# Designing a minibinder against holo-[acyl-carrier-protein] synthase

A lone glutamate stands out in the binding site on holo-[acyl-carrier-protein] synthase, where most charged side chains are arginines. The site also offers two phenylalanines and a glycine-rich loop.

Target sequence: MPIIGIGTDLVRIERIERALERHGERFAQRILHPQEYAQWQESAQPAALLAKRFAAKEALAKALGVGIGAQLSLHDICVTHSELGRPELALSGAGAATAARLGVTRLHLSLSDEADHALAFVVAE

Starting minibinder, 65 residues: DDEDIEALYDRFPELAVFVDDDEEVVRLLIEFVRKKGFDDLEDIMEYIDDYDTEELKEILEELLQ

Predicted complex (target, then binder):
């Protein structure tokens, strides 16, 4: 199967912490799909979780070759988990239409965090 | 201006991460929106992760001339 795109993003968790301090939970609401926001509100590590989700969405945008905007909004993107806990990407709305237009049939997501950073890597095929 | 700043982050929440609330960059972004509009800023936003803060300042200053 041909790879249509790849994307990676590295996010300093401290930047997410400062954004939360300055802008409150509205910042998280703007980034997260409603399902993700509900999960985030119960998180013991809200900055780290949000950083991973932000990195995932940025990496996806890079993999699709579009920016975050009308073709792919942050709320079009939901990070979900498989039965065994593997992170996955689900698209809806304009984002799903954009992926279909590009011929994307599968999205792969890998997430990691180390010390002060969250890392996301996305493959679109 | 707080209203202008809130409108900027309402439209482009990722800016809170990328610009790290650098006052000069935020001021330039607000000036850009006032002169060119949010639709023109959206074009820049598609590639914003490609720029560090100093590069972004230079681009905005050039476009505002």
């Amino acid at each position: 199967m041909p790879i249509i795109g790849i994307g990676t993003d590295l996010v300093r968790i401290e930047r997410i912490e400062r954004a939360l301090e300055r802008h409150g939970e509205r910042f998280a609401q703007r980034i997260l799909h409603p399902q993700e926001y509900a999960q985030w509100q119960e998180s013991a590590q809200p900055a780290a979780l949000l950083a991973k989700r932000f990195a995932a969405k940025e990496a996806l945008a890079k993999a699709l070759g579009v920016g975050i905007g009308a073709q792919l909004s942050l709320h079009d993107i939901c990070v979900t988990h498989s039965e065994l806990g593997r992170p996955e990407l689900a698209l809806s709305g304009a984002g799903a239409a954009t992926a279909a237009r590009l011929g994307v049939t599968r999205l792969h997501l890998s997430l990691s965090d180390e010390a002060d950073h969250a890392l996301a890597f996305v493959v679109a095929e | 201006d707080d209203e202008d700043i809130e409108a900027l982050y309402d439209r482009f929440p990722e800016l809170a991460v990328f610009v790290d609330d650098d006052e000069e960059v935020v001021r330039l972004l607000i000036e850009f929106v006032r002169k060119k509009g949010f639709d023109d800023l959206e074009d820049i936003m598609e590639y914003i992760d490609d720029y560090d803060t100093e590069e972004l300042k230079e681009i905005l200053e050039e476009l505002l001339q």

Every structure and binding outcome described here is computed, not measured.

At the start, the binder's first helix pairs E6 and D10 with target arginines and rests Y9 on target H23. Its second helix covers a hydrophobic patch around target F27 and F54, and the following loop offers D20 and D21 to target R18 and R22. In its fourth helix, D49 meets target K62. Each variant makes one or more substitutions in the best binder so far, the current lead.

1. For binding to the target, D20W is predicted to be detrimental. Binder D20 forms a salt bridge with target R18, and with tryptophan there the binder cannot be placed reliably. A bulky, uncharged ring is probably a poor exchange for a carboxylate beside an arginine. The starting design remains the current lead.

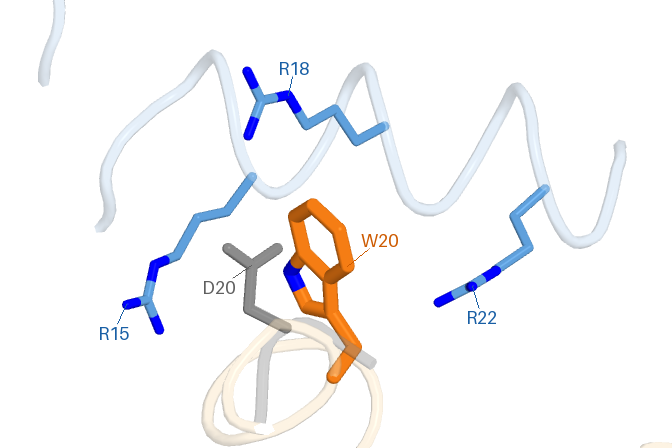
D20W near target R15, R18 and R22, with the old side chain in gray, the new one in orange and target residues in blue. These views use one predicted model apiece and draw its polar contacts as dashes; a bond that most other predictions lack is treated as absent in the text.

2. D49N makes predicted binding about the same. The aspartate pairs with target K62 but also lies near the like charges of target D9 and E58, while asparagine only grazes K62. Removing the charge may give up attraction and repulsion in similar measure. Contacts also shift elsewhere, and the substitution is not kept.

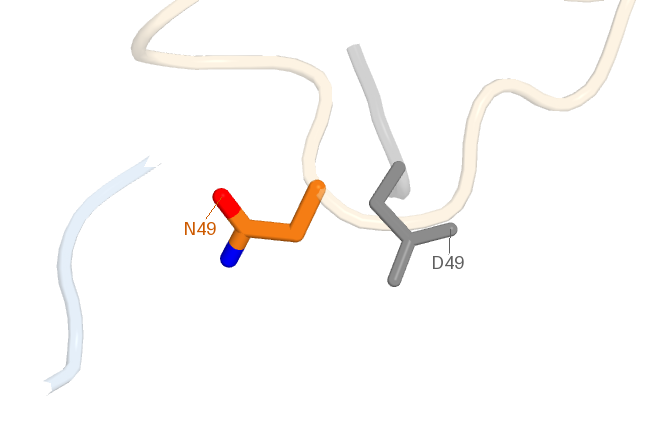
D49N, with the old binder laid onto the new pose.

3. With Y9N, the modelled complex seems more loosely bound. The tyrosine lies against target H23, whereas the asparagine variant has no dependable binding position. A small polar amide probably cannot replace the broad face of the ring. Binder Y9 stays.

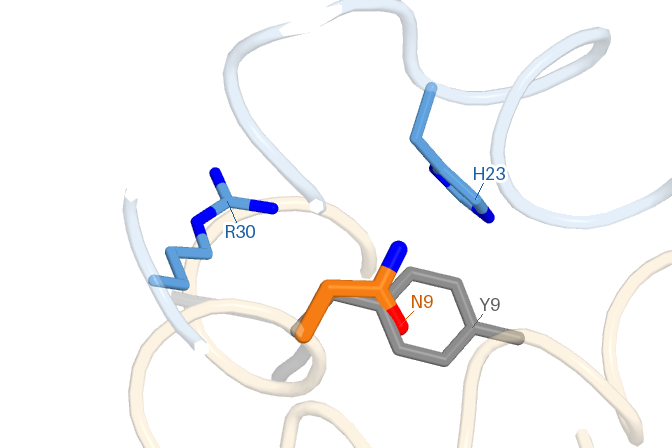
Y9N near target H23 and R30, with the variant laid onto the earlier design's pose.

4. E14Q, when placed in the current lead, shifts predicted binding favorably. This second-helix residue keeps its contact with target F54 and adds one with target I68. Glutamine has nearly the shape of glutamate without the charge, so it is likely easier to bury between hydrophobic side chains. E14Q is carried forward.

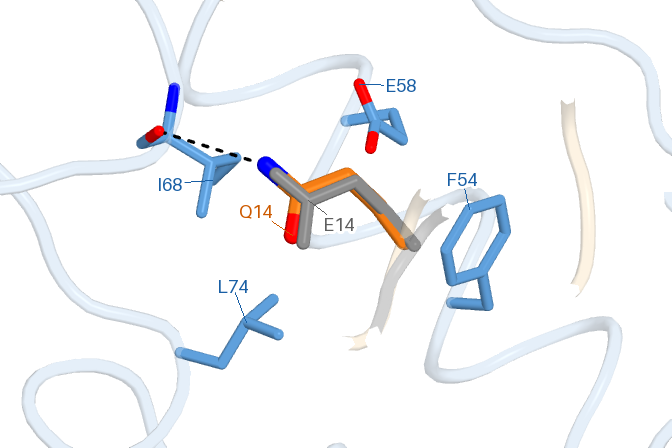
E14Q among target F54, E58, I68 and L74.

5. The computed effect of Y9W on binding is unfavorable. Tyrosine's contact with target H23 gives way to a complex whose arrangement is uncertain. Since both asparagine and tryptophan fare worse, the position may depend on tyrosine's particular size and shape, with aromatic character alone being insufficient. The current lead is unchanged.

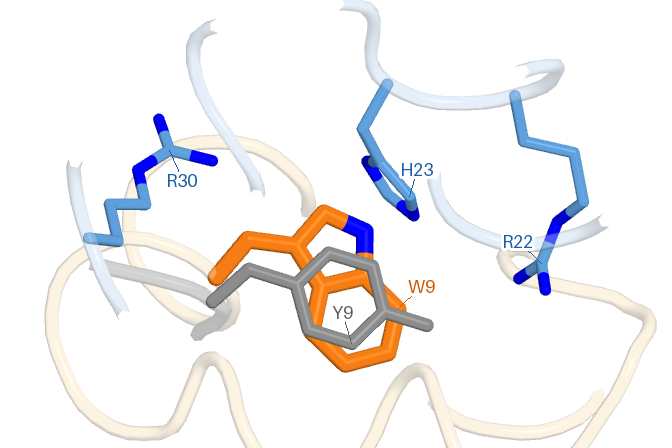
Y9W near target R22, H23 and R30.

6. In the prediction, A16I+E42D+E46K+D49M appears to boost binding. In the second helix, binder I16 extends alanine's contact with target F27 to target A19 and H23, plausibly filling spare room. In the fourth, binder D42 preserves the contact with target G69 and the hydrogen bond to the backbone of target A70. Binder K46 lies against target V66, where glutamate only brushed target G67. Binder M49 sheds aspartate's mixed charge interactions and just reaches target E58, while binder M45 newly meets target G67. All four substitutions are kept, though none can be credited individually.

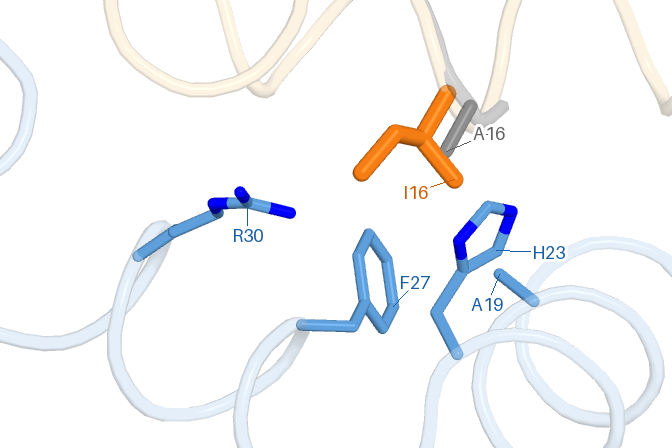
A16I beside target A19, H23, F27 and R30.

7. For binding to the target, E6R+Q14R is predicted to be strongly detrimental. Binder position 6 loses its salt bridges to target R26 and R30, which arginine would tend to repel. Binder position 14 gains a salt bridge to target E58 but gives up target F54 and a hydrogen bond that Q14 now makes to the backbone of target I68. Binder P13, D42 and M45 also lose contacts. Either substitution could be responsible, and both are dropped.

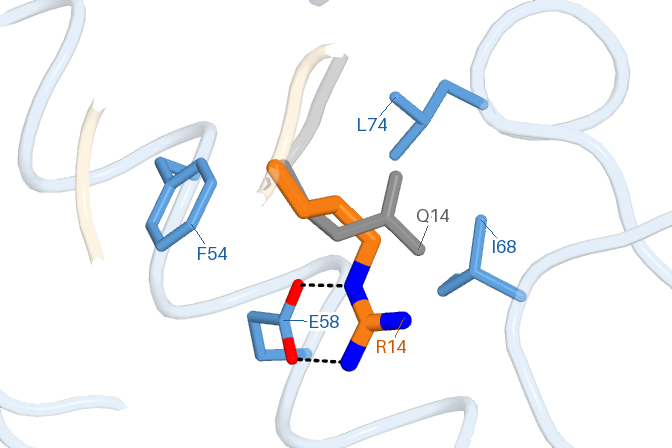
Q14R among target F54, E58, I68 and L74.

8. M49E makes little difference to modelled binding. Where methionine skims target E58, glutamate brings a like charge close to it but also gains a hydrogen bond to the backbone of target I68. The two effects may cancel. The current lead keeps M49.

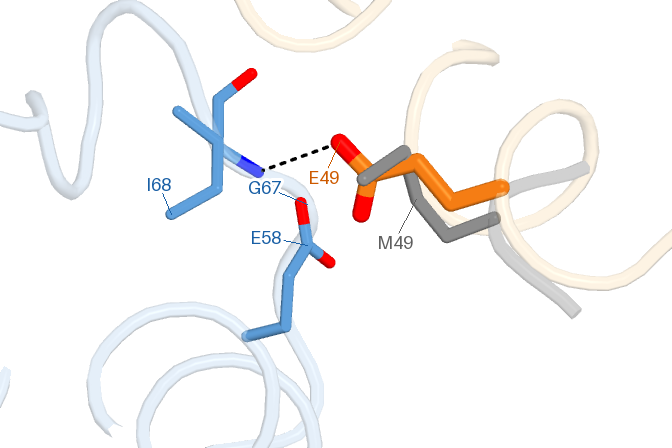
M49E near target E58, G67 and I68.

9. With D50G, the predicted complex seems about as tightly bound. Binder D50, in the loop after the fourth helix, forms a salt bridge with target K62, while glycine makes no lasting contact. That bridge may be worth little, as is common when water competes for both charges. The aspartate is retained.

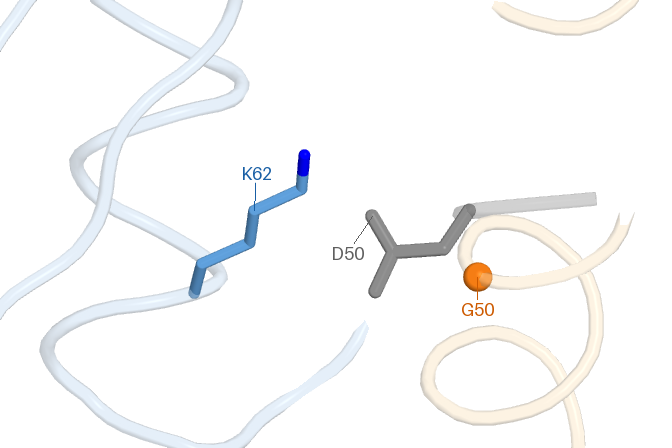
D50G beside target K62.

10. D42R, when placed in the current lead, shifts computed binding sharply for the worse. The aspartate sits against target G69 and hydrogen-bonds to the backbone of target A70. Arginine merely brushes A70, and binder M45 loses target G67. A short carboxylate can accept a hydrogen bond from a backbone amide, which arginine's side chain cannot, and this likely contributes. Binder D42 stays.

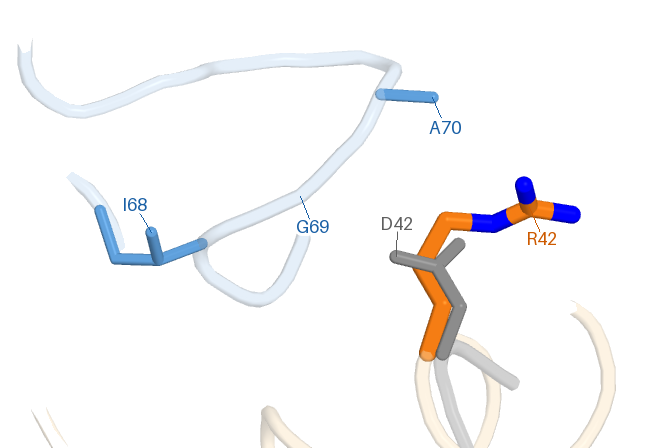
D42R beside target I68, G69 and A70.

11. The predicted effect of R11I on binding is unfavorable. This first-helix arginine only just reaches target A70, and isoleucine has no persistent target contact. Binder M45 again loses target G67, so the effect may be indirect, since the arginine's own faint contact explains little. The substitution is discarded.

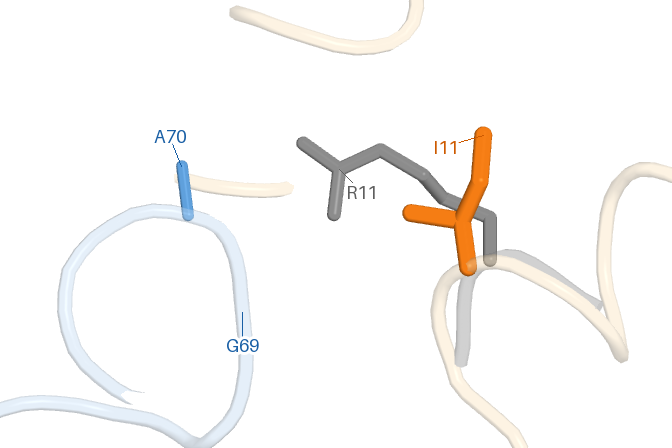
R11I near target G69 and A70.

12. In the model, D42H appears to compromise binding severely. Histidine loses the hydrogen bond to target A70 and only skims target G67, I68 and G69. Binder Q14 loses its hydrogen bond to the same loop, and binder M45 and K46 lose their contacts there. Together with D42R, this suggests that an acid at position 42 helps seat the binder along the whole loop. The current lead stands.

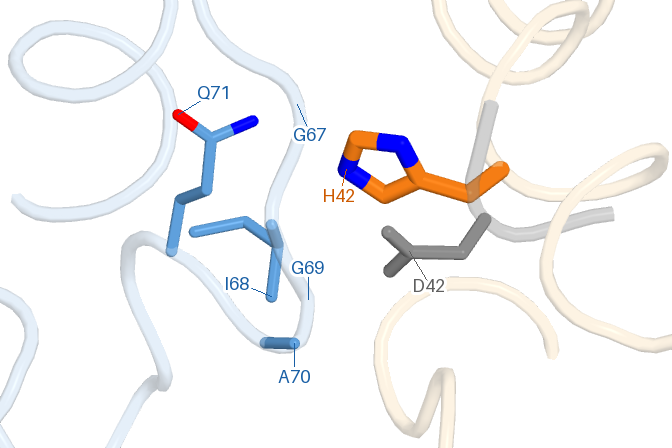
D42H along target G67, I68, G69, A70 and Q71.

13. For binding to the target, I48L is predicted to be beneficial. Neither side chain at this fourth-helix position touches the target consistently. However, neighboring binder M49 now settles against target A61 and K62, while binder V17 loses a contact with target R15. Leucine suits helices better than isoleucine and may subtly reposition this one. I48L is carried forward.

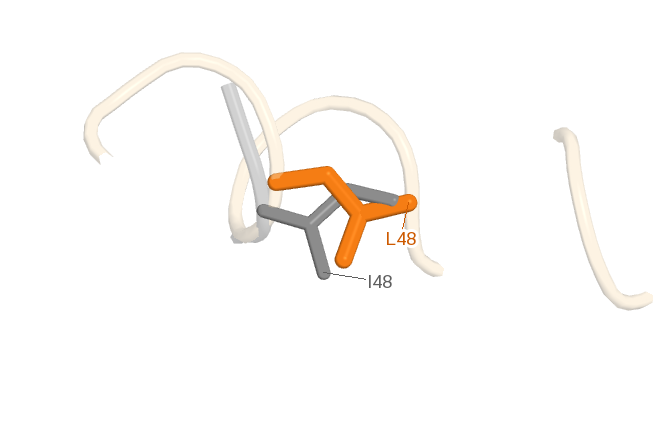
I48L, with no target residue close enough to be drawn.

14. F18Y+V25A makes predicted binding much weaker. In the second helix, tyrosine keeps phenylalanine's contact with target E58 and adds a hydrogen bond to it. Binder position 25, in the third helix, has no regular target contact either way. Despite some gains elsewhere, binder F12 leaves target G69, binder D20 loses a salt bridge to target R15, and binder D42 loses its hydrogen bond. Trimming the valine might disturb the binder's own packing, but the two effects cannot be separated. The pair is rejected.

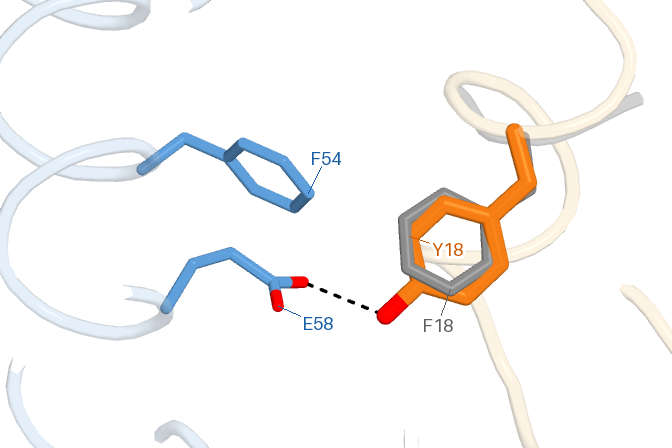
F18Y beside target F54 and E58.

15. With Y9W+P13I+K46F+D50E, the modelled complex seems far more loosely bound. In the current lead, the binder's tyrosine meets target H23, its proline target R30 and L74, its lysine target V66, and its aspartate target K62. The variant yields no trustworthy arrangement to compare. Y9W is a suspect because it was unfavorable alone, though the others may contribute. None is kept.

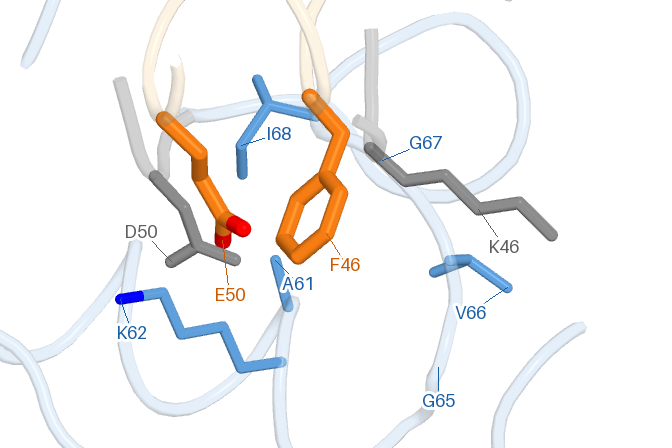
K46F+D50E near target A61, K62 and the stretch from G65 to I68.

16. F18Y+L56I, when placed in the current lead, shifts predicted binding unfavorably. This time the ring moves from target E58 to target F54 and makes no hydrogen bond. Binder D20 trades its salt bridges with target R15 and R18 for one with target R22. Binder position 56, in the fifth helix, makes no sustained target contact before or after, so any influence is presumably indirect. The pair is set aside.

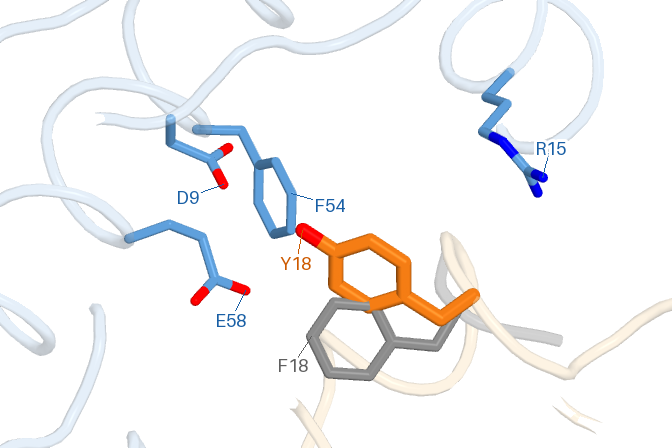
F18Y among target D9, R15, F54 and E58.

17. The computed effect of R11N+F18Y on binding is favorable. Binder Y18 lies against target E58 and adds a hydrogen bond, a natural pairing of hydroxyl and carboxylate. Binder M49 also gains contact with E58, and the backbone of binder V17 hydrogen-bonds to target R15. Neither residue at binder position 11 holds a target contact. Both new hydrogen bonds also appeared with F18Y+V25A, so they cannot alone explain the result, but here they cost no existing contacts. Both substitutions are kept.

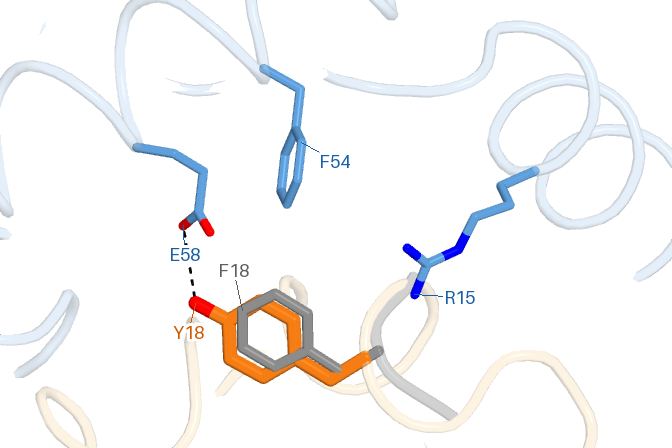
F18Y near target R15, F54 and E58.

18. By the prediction, D20E appears to compromise binding greatly. Aspartate bridges target R15 and R18, whereas the longer glutamate turns to target R22 and H23. Binder D21 picks up target R18, but binder Y18 loses its hydrogen bond and binder M45 leaves target G67. The charge is unchanged, so reach and geometry probably matter here. Binder D20 stays.

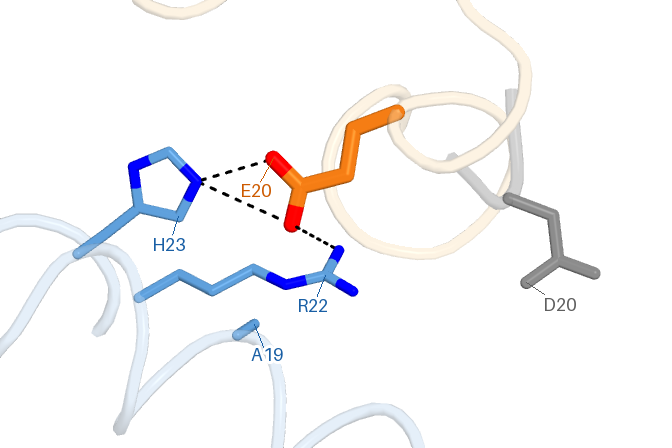
D20E near target A19, R22 and H23, with the old binder laid onto the new pose.

The best design is variant 17, which carries R11N+E14Q+A16I+F18Y+E42D+E46K+I48L+D49M. It is predicted to bind far better than the starting design, and its interface is modelled with confidence.

Final sequence: DDEDIEALYDNFPQLIVYVDDDEEVVRLLIEFVRKKGFDDLDDIMKYLMDYDTEELKEILEELLQ

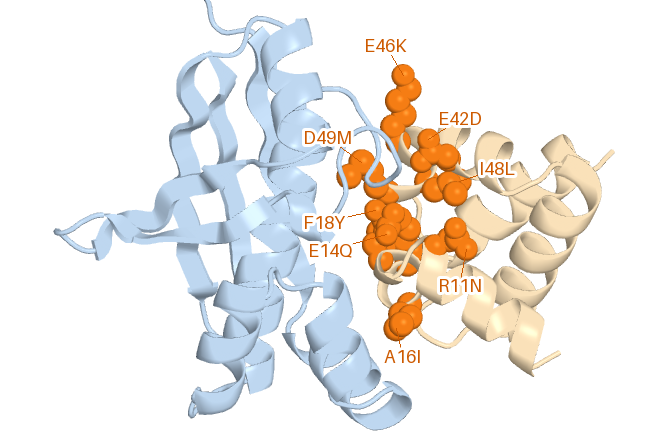
The final complex, with the target in pale blue, the binder in pale orange and side chains that differ from the start as orange spheres.

The predictions favor a binder whose second helix covers the target's hydrophobic patch with uncharged side chains. Binder I16 and V17 lie on target F27, and binder Q14 fits against target F54 and I68 while hydrogen-bonding to the loop backbone. Tyrosine at binder position 18 can engage target E58, although it is part of a predicted improvement only alongside R11N.

Around that center, the favored designs present acids to the target's arginines through binder E6, D10, D20 and D21, and keep binder Y9 against target H23. Along the glycine-rich loop, they place an acid at binder position 42 to bond with the backbone of target A70, supported by binder M45 and K46. Leucine at binder position 48 seems to help indirectly, while positions 49 and 50 tolerate the single substitutions tried.

The predictions argue against asparagine or tryptophan at binder position 9, isoleucine at 11, arginine or histidine at 42, and arginines at 6 and 14 together. At position 20 they favor keeping the short aspartate, since both tryptophan and the seemingly conservative glutamate are expected to weaken binding.